The target is a bacterial DUF2442 domain-containing protein, or possibly one domain of it: MNSSAEQVETPRAVSVTSSDDELTVQFSDGRTISVPLSWYPRLEHATSEERRDWELIAHGTGIHWPAVDEDISVDSLLRGLPSNESQASLRRWLAGRER

The starting design is a 94-residue minibinder: QAIHNGRVVVLAEGEDAEKVKFALIRASEREARERGEGERLRIILRTDRARGRATLAIAAEFAYLTPVIRATASELDYDSEVVDGVLVARPRPR

The predicted pose of the binder on its target:
Amino acid sequence: MNSSAEQVETPRAVSVTSSDDELTVQFSDGRTISVPLSWYPRLEHATSEERRDWELIAHGTGIHWPAVDEDISVDSLLRGLPSNESQASLRRWLAGRER
Amino acid sequence: QAIHNGRVVVLAEGEDAEKVKFALIRASEREARERGEGERLRIILRTDRARGRATLAIAAEFAYLTPVIRATASELDYDSEVVDGVLVARPRPR
């Protein structure tokens, strides 16, 4: 096969998009994974503009949203794992957000 | 295994260990980048959600990251100590 023969490691996130209901991540190996937005309450509470403001960390093995201080690992996406944030942590963040 | 030799290894435990791990990753990357060493920093992360544990290994020989990691954990109300060459971070009791 062509240039893709070099991809033997865990894929990296390349880009992120979202709708009102889903978060979609494209990976370096050509896969695309969509997960429910409700899996990540901070992103669900975020505006569309805040969700669009993402950045890659750890060389594309993590995704960070600075506006809501949310992080998602590629490993968790591949394993189908939603947010593991505690209710106490989420409540503190919501209180500080002041809607 | 190759990440253990001469690396900073962190085990964050407790509720929200994954969020603490990510905060430590961002602090480590920021510090390394400020020193012009961001390209050499390699991070390996693993989460065991069943046990509320997250392991972060920074595969770089940057002793200066240890105090950065301790300070960041403390800001998140985690205590840290070194056990057998591993920095273990746990939430403060309340």

The target's site includes strands carrying hydrophobic Ile57, polar Thr61, His64 and Ser73, and acidic Asp69 and Asp71, along with loops at Ala58–His59 and Leu81–Ser86. The binder meets this surface with its first helix and several loop residues. Every structure and every verdict on binding here is computed, not measured. Each candidate makes one swap in the current lead, the best binder so far, and is compared with it.

In the binder's first helix, Glu29 hydrogen-bonds to the backbone of target Ala58. What does Glu29Asn do?

It is predicted to weaken binding greatly, and the starting design remains the lead. The candidate cannot be placed reliably on the target. Asparagine is shorter and uncharged, so it plausibly fails to reach the backbone that glutamate holds.

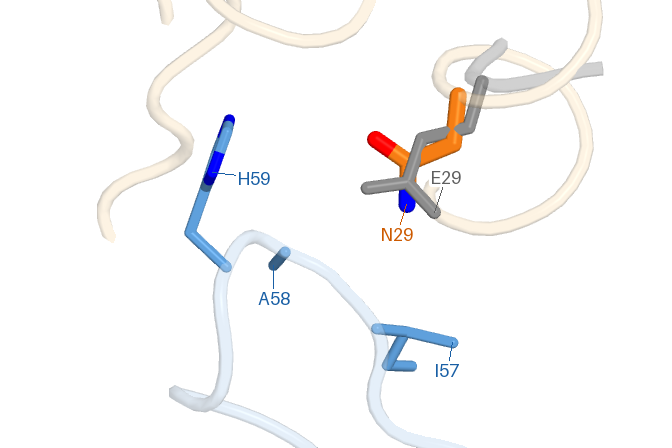
Glu29Asn is shown with the old side chain in gray, the new one in orange, and target Ile57, Ala58 and His59 in blue. Throughout, dashed lines are the polar contacts of just the one model drawn; the text counts only contacts that most of the models share.

Binder Arg49, in a loop, rests against target Leu81 and Asn84 and hydrogen-bonds to the backbone of Pro82. How does Arg49Lys compare?

This candidate is a poorer predicted binder, and its position on the target is uncertain. Lysine keeps the positive charge, which suggests that arginine's reach and flat, hydrogen-bonding guanidinium group are what suit this target loop.

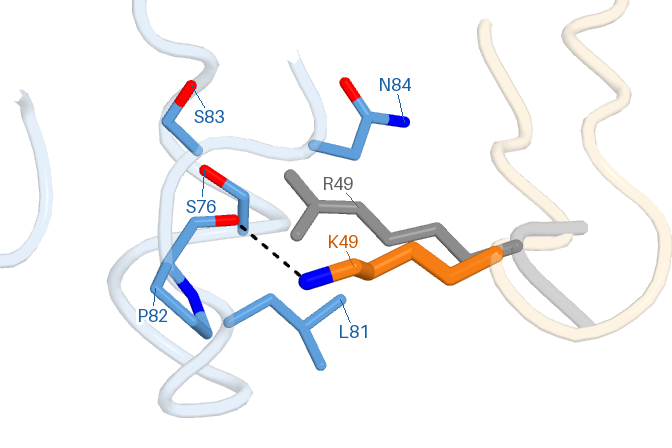
Arg49Lys appears with target Ser76 and Leu81 through Asn84.

Ile44, on the binder's second strand, makes no lasting contact with the target. What follows from Ile44Asp?

The swap is computed to be favorable and is carried forward in a new lead. Asp44 has no consistent target partner either, so the contacts do not explain the gain.

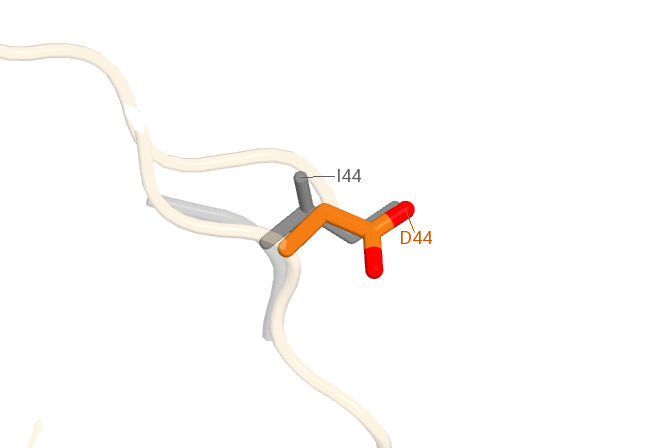
Ile44Asp is shown with no target residue near enough to draw.

Glu18, in the binder's first helix, only grazes target Ser73 and Asn84. How does Glu18Ser fare?

By the model, it is far less likely to bind. Ser18 retains just a faint contact with target Asn84. Such a small change in contacts hardly accounts for the loss, though glutamate's charge or its greater tendency to form a helix may matter.

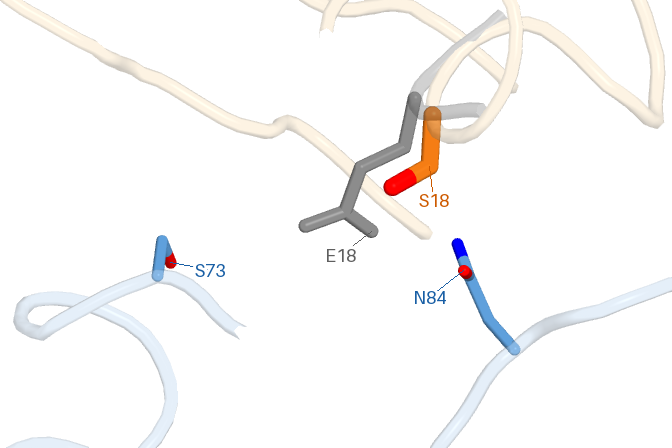
Glu18Ser is drawn beside target Ser73 and Asn84.

From the same binder helix, Phe22 lies against target Ile57, Asp71 and Ser73. What is the effect of Phe22Asn?

The candidate underperforms badly in silico, with no dependable binding arrangement. A small polar amide is probably a poor substitute for a broad ring covering target Ile57 and the neighboring strand surface.

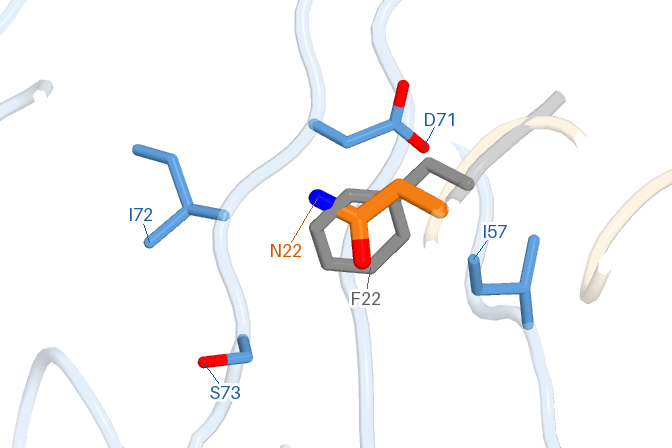
Phe22Asn is shown with target Ile57, Asp71, Ile72 and Ser73.

What if Phe22Leu instead puts an aliphatic side chain where the binder's ring meets target Ile57, Asp71 and Ser73?

This is also a much poorer predicted binder, again without a trustworthy placement. Hydrophobicity alone appears insufficient: the asparagine and leucine results together point to the size and flat shape of phenylalanine.

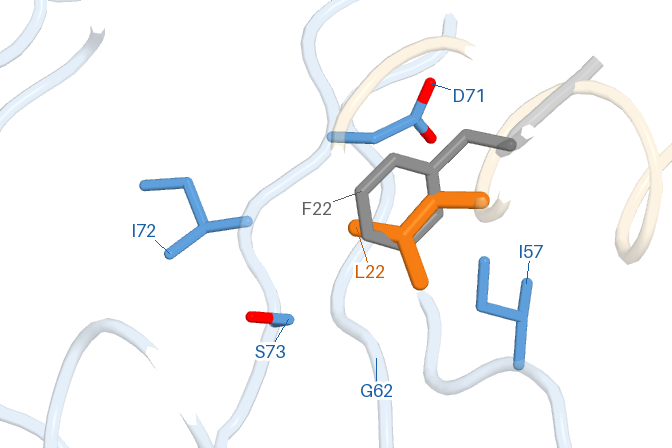
Phe22Leu appears among target Ile57, Gly62, Asp71, Ile72 and Ser73.

Binder Lys19, in the first helix, hydrogen-bonds to the backbone of target Asp69, leans on target Glu85 and sits near the like charge of target Arg42. What does Lys19Arg bring?

It is predicted to strengthen binding, and Arg19 joins Asp44 in the current lead. Arginine keeps those contacts and adds salt bridges to target Asp69, Glu70 and Glu85. Its broad charged tip can engage several carboxylates, which likely outweighs any repulsion from target Arg42.

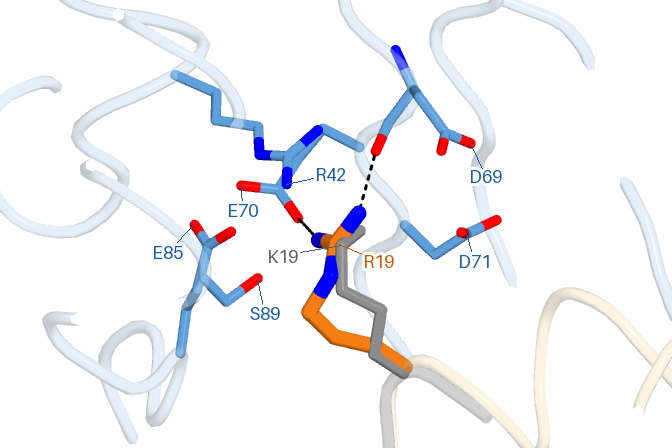
Lys19Arg is drawn with target Arg42, Asp69, Glu70, Asp71, Glu85 and Ser89.

Binder Ile43 lies in a loop just before the second strand and has no regular target partner. How does Ile43Gln turn out?

The swap is computed to be strongly unfavorable, and the complex becomes uncertain. No lost side-chain contact with the target explains this. Isoleucine may instead support the binder's own structure.

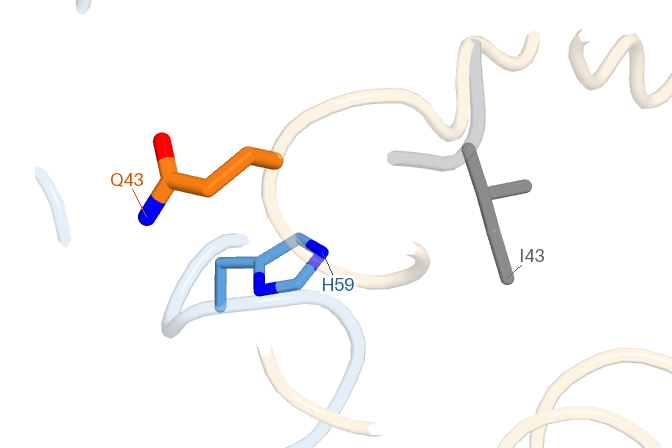
Ile43Gln is overlaid on the earlier design's pose, near target His59.

Binder Glu29 still reaches the backbone of target Ala58 with a hydrogen bond. What happens with Glu29Leu?

The model makes this candidate much less likely to bind and finds no convincing placement for it. Leucine's side chain cannot hydrogen-bond. Since polar asparagine also fared poorly, the position seems to need glutamate's length, its carboxylate, or both.

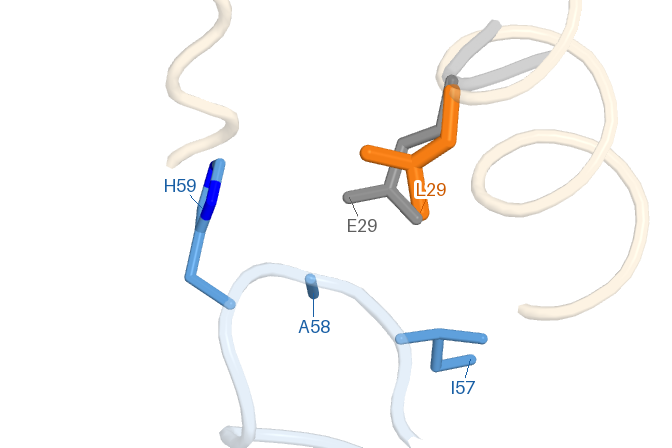
Glu29Leu is laid onto the earlier design's pose, with target Ile57, Ala58 and His59.

Binder Arg19 forms salt bridges with target Asp69, Glu70 and Glu85 and bonds to the Asp69 backbone, while lying close to target Arg42. How does neutral Arg19Gln compare?

Predicted binding weakens sharply. Gln19 trades those contacts for a hydrogen bond to target Asn84, and binder Asp16 gains a salt bridge to target Arg92. Apparently neither these gains nor relief from the nearby positive charge repays the loss of the acidic partners.

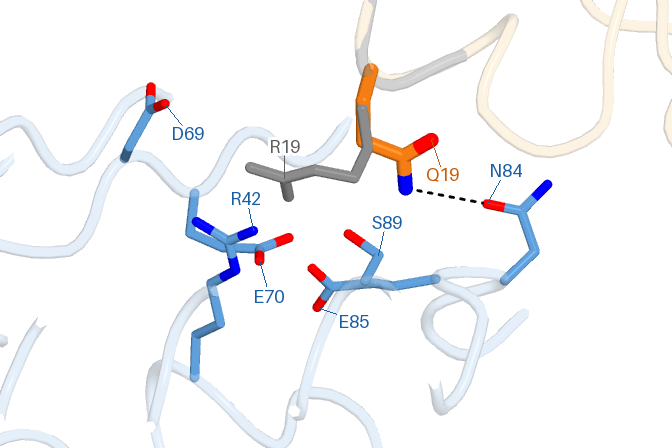
Arg19Gln is shown with target Arg42, Asp69, Glu70, Asn84, Glu85 and Ser89.

Arg26, in the binder's first helix, presses against target Ile57 and His64, hydrogen-bonds to that histidine, and forms salt bridges with target Asp69 and Asp71. What comes of Arg26Leu?

The result is a far poorer predicted binder. It docks differently, with Leu26 just brushing target Ser73 and Asp75. Leucine offers nonpolar surface but none of the charge pairing that probably sets the original orientation.

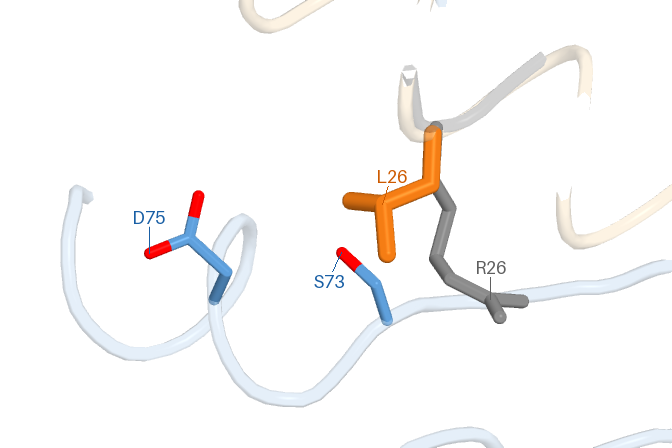
Arg26Leu appears with target Ser73 and Asp75, the old binder laid onto the new pose.

In a binder loop, Glu15 rests on target Ser86. What does Glu15Pro do?

Predicted binding is essentially unchanged, and the current lead keeps Glu15. Pro15 makes only glancing contact with target Asn84 and Ser86, suggesting that glutamate's packing contributes little and that the loop can accommodate proline's restricted backbone.

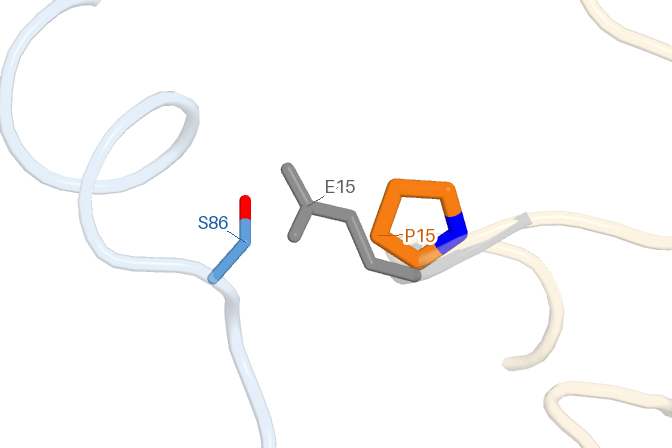
Glu15Pro is drawn next to target Ser86.

Arg26His places an imidazole where the binder's arginine engages target Ile57, His64, Asp69 and Asp71. How does this candidate perform?

It underperforms the current lead in silico. The binder shifts, and His26 settles against target Ser73 and Asp75. Histidine is shorter and mostly uncharged at neutral pH, so it presumably cannot maintain arginine's salt bridges.

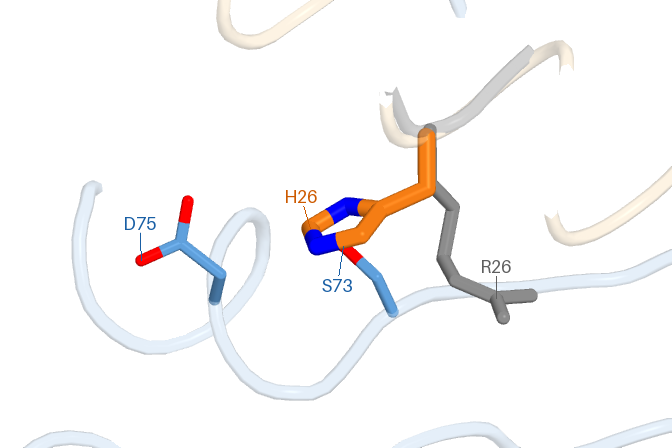
Arg26His is shown by target Ser73 and Asp75, with the old binder superposed on the new pose.

Thr66, in the binder's second helix, has no persistent contact with the target. Where does Thr66Leu leave the design?

By the model, it is about as likely to bind as before, and the swap is not kept. Leu66 likewise finds no stable target partner, consistent with a position outside the interface.

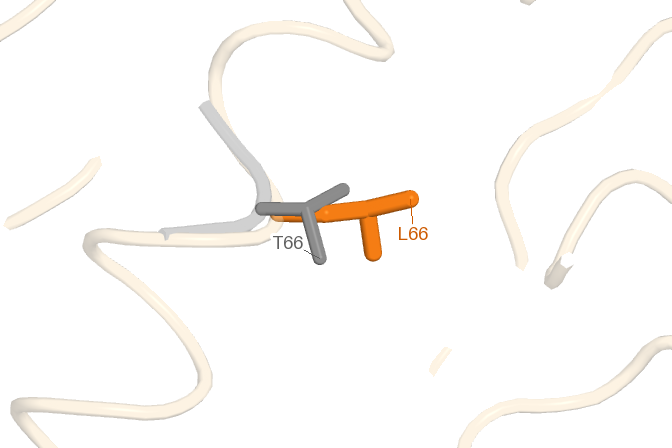
Thr66Leu appears without target residues, as none is close enough.

Binder Asp16, in the loop before the first helix, hydrogen-bonds to the backbone and side chain of target Ser86. What is the outcome of Asp16Tyr?

This swap is computed to be highly unfavorable, leaving no well-defined complex. A compact carboxylate can accept hydrogen bonds from a serine's backbone and hydroxyl together, a geometry that bulky tyrosine is unlikely to reproduce.

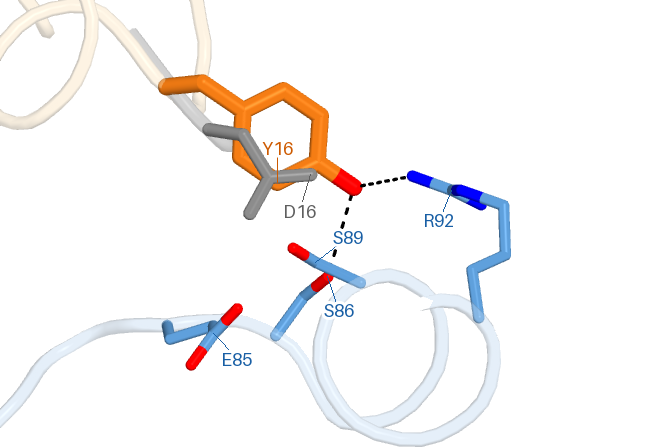
Asp16Tyr is drawn with target Glu85, Ser86, Ser89 and Arg92.

Suppose Arg26Phe replaces the binder's link to target Ile57, His64, Asp69 and Asp71 with a nonpolar ring. What results?

The candidate is a poorer predicted binder. It adopts another orientation, with Phe26 lying on target Ser73 and Asp75. As with histidine, a ring finds somewhere to pack but seemingly cannot stand in for the positive charge.

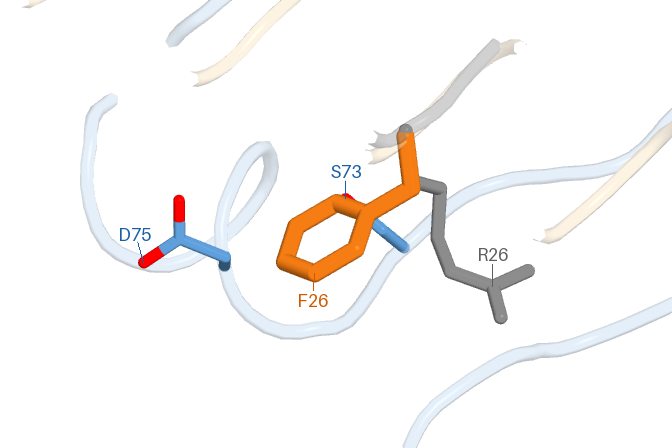
Arg26Phe is seen with target Ser73 and Asp75, the old binder overlaid on the new pose.

How does Arg26Ile fare, with a branched side chain replacing the binder arginine that contacts target Ile57, His64, Asp69 and Asp71?

It is predicted to weaken binding severely. The binder again sits differently, with Ile26 against target Ser73. Every replacement tried here loses the salt bridges and changes the docking, which suggests that arginine anchors the helix. The rings cost less than leucine or isoleucine, perhaps because flat groups pack better after the shift.

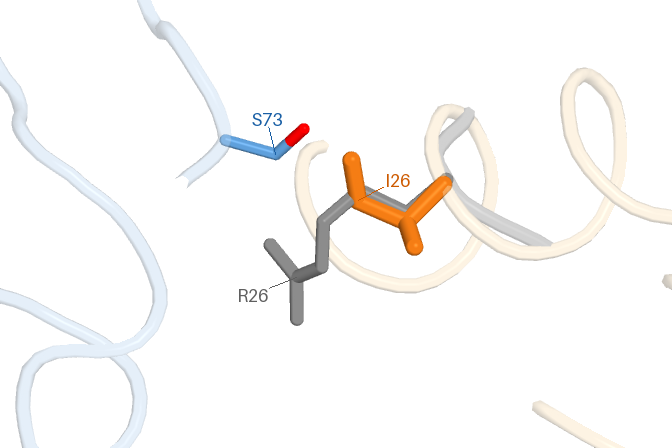
Arg26Ile appears beside target Ser73, with the old binder placed on the new pose.

Leu45, on the binder's second strand, makes only slight contact with target Thr61. What does Leu45Tyr change?

This candidate outperforms the current lead by a wide margin in silico and replaces it. Tyr45 hydrogen-bonds to both the backbone and the side chain of target Thr61. Its longer, hydroxyl-tipped side chain likely turns a marginal contact into a specific attachment.

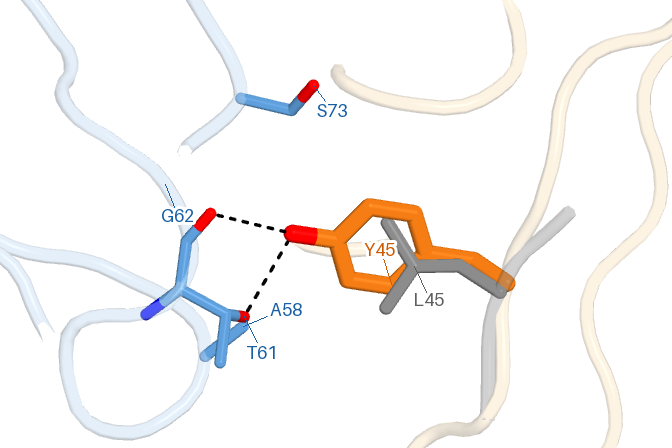
Leu45Tyr is shown with target Ala58, Thr61, Gly62 and Ser73.

The best design overall carries Ile44Asp + Lys19Arg + Leu45Tyr. It is a far better predicted binder than the start, and its interface is modelled with confidence. Its sequence is: QAIHNGRVVVLAEGEDAERVKFALIRASEREARERGEGERLRIDYRTDRARGRATLAIAAEFAYLTPVIRATASELDYDSEVVDGVLVARPRPR

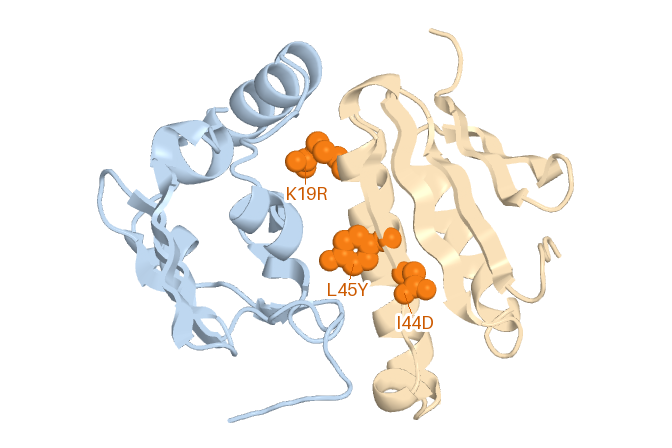
The whole final complex shows the target in pale blue, the binder in pale orange, and side chains that differ from the start as orange spheres.

Against this target, the predictions favor a binder whose first helix pairs positive charge with aromatic packing. Binder Arg19 and Arg26 share the target's acidic patch of Asp69, Glu70, Asp71 and Glu85, while binder Phe22 covers target Ile57. Around that center, they favor side chains with the reach and shape for particular hydrogen bonds: binder Asp16 to target Ser86, Glu18 to target Asn84, Glu29 to target Ala58, Tyr45 to target Thr61, and Arg49 to target Pro82. Binder Leu41 and Arg42 also hold target His59, though neither is varied here.

The predictions argue against neutral replacements for the helix arginines, smaller side chains at binder positions 18, 22, 29 and 49, and a bulky ring at 16. Binder positions 15 and 66 tolerate the swaps tried. Yet a residue without direct contacts is not necessarily free to change, since the model prefers isoleucine to glutamine at binder position 43 and aspartate to isoleucine at 44.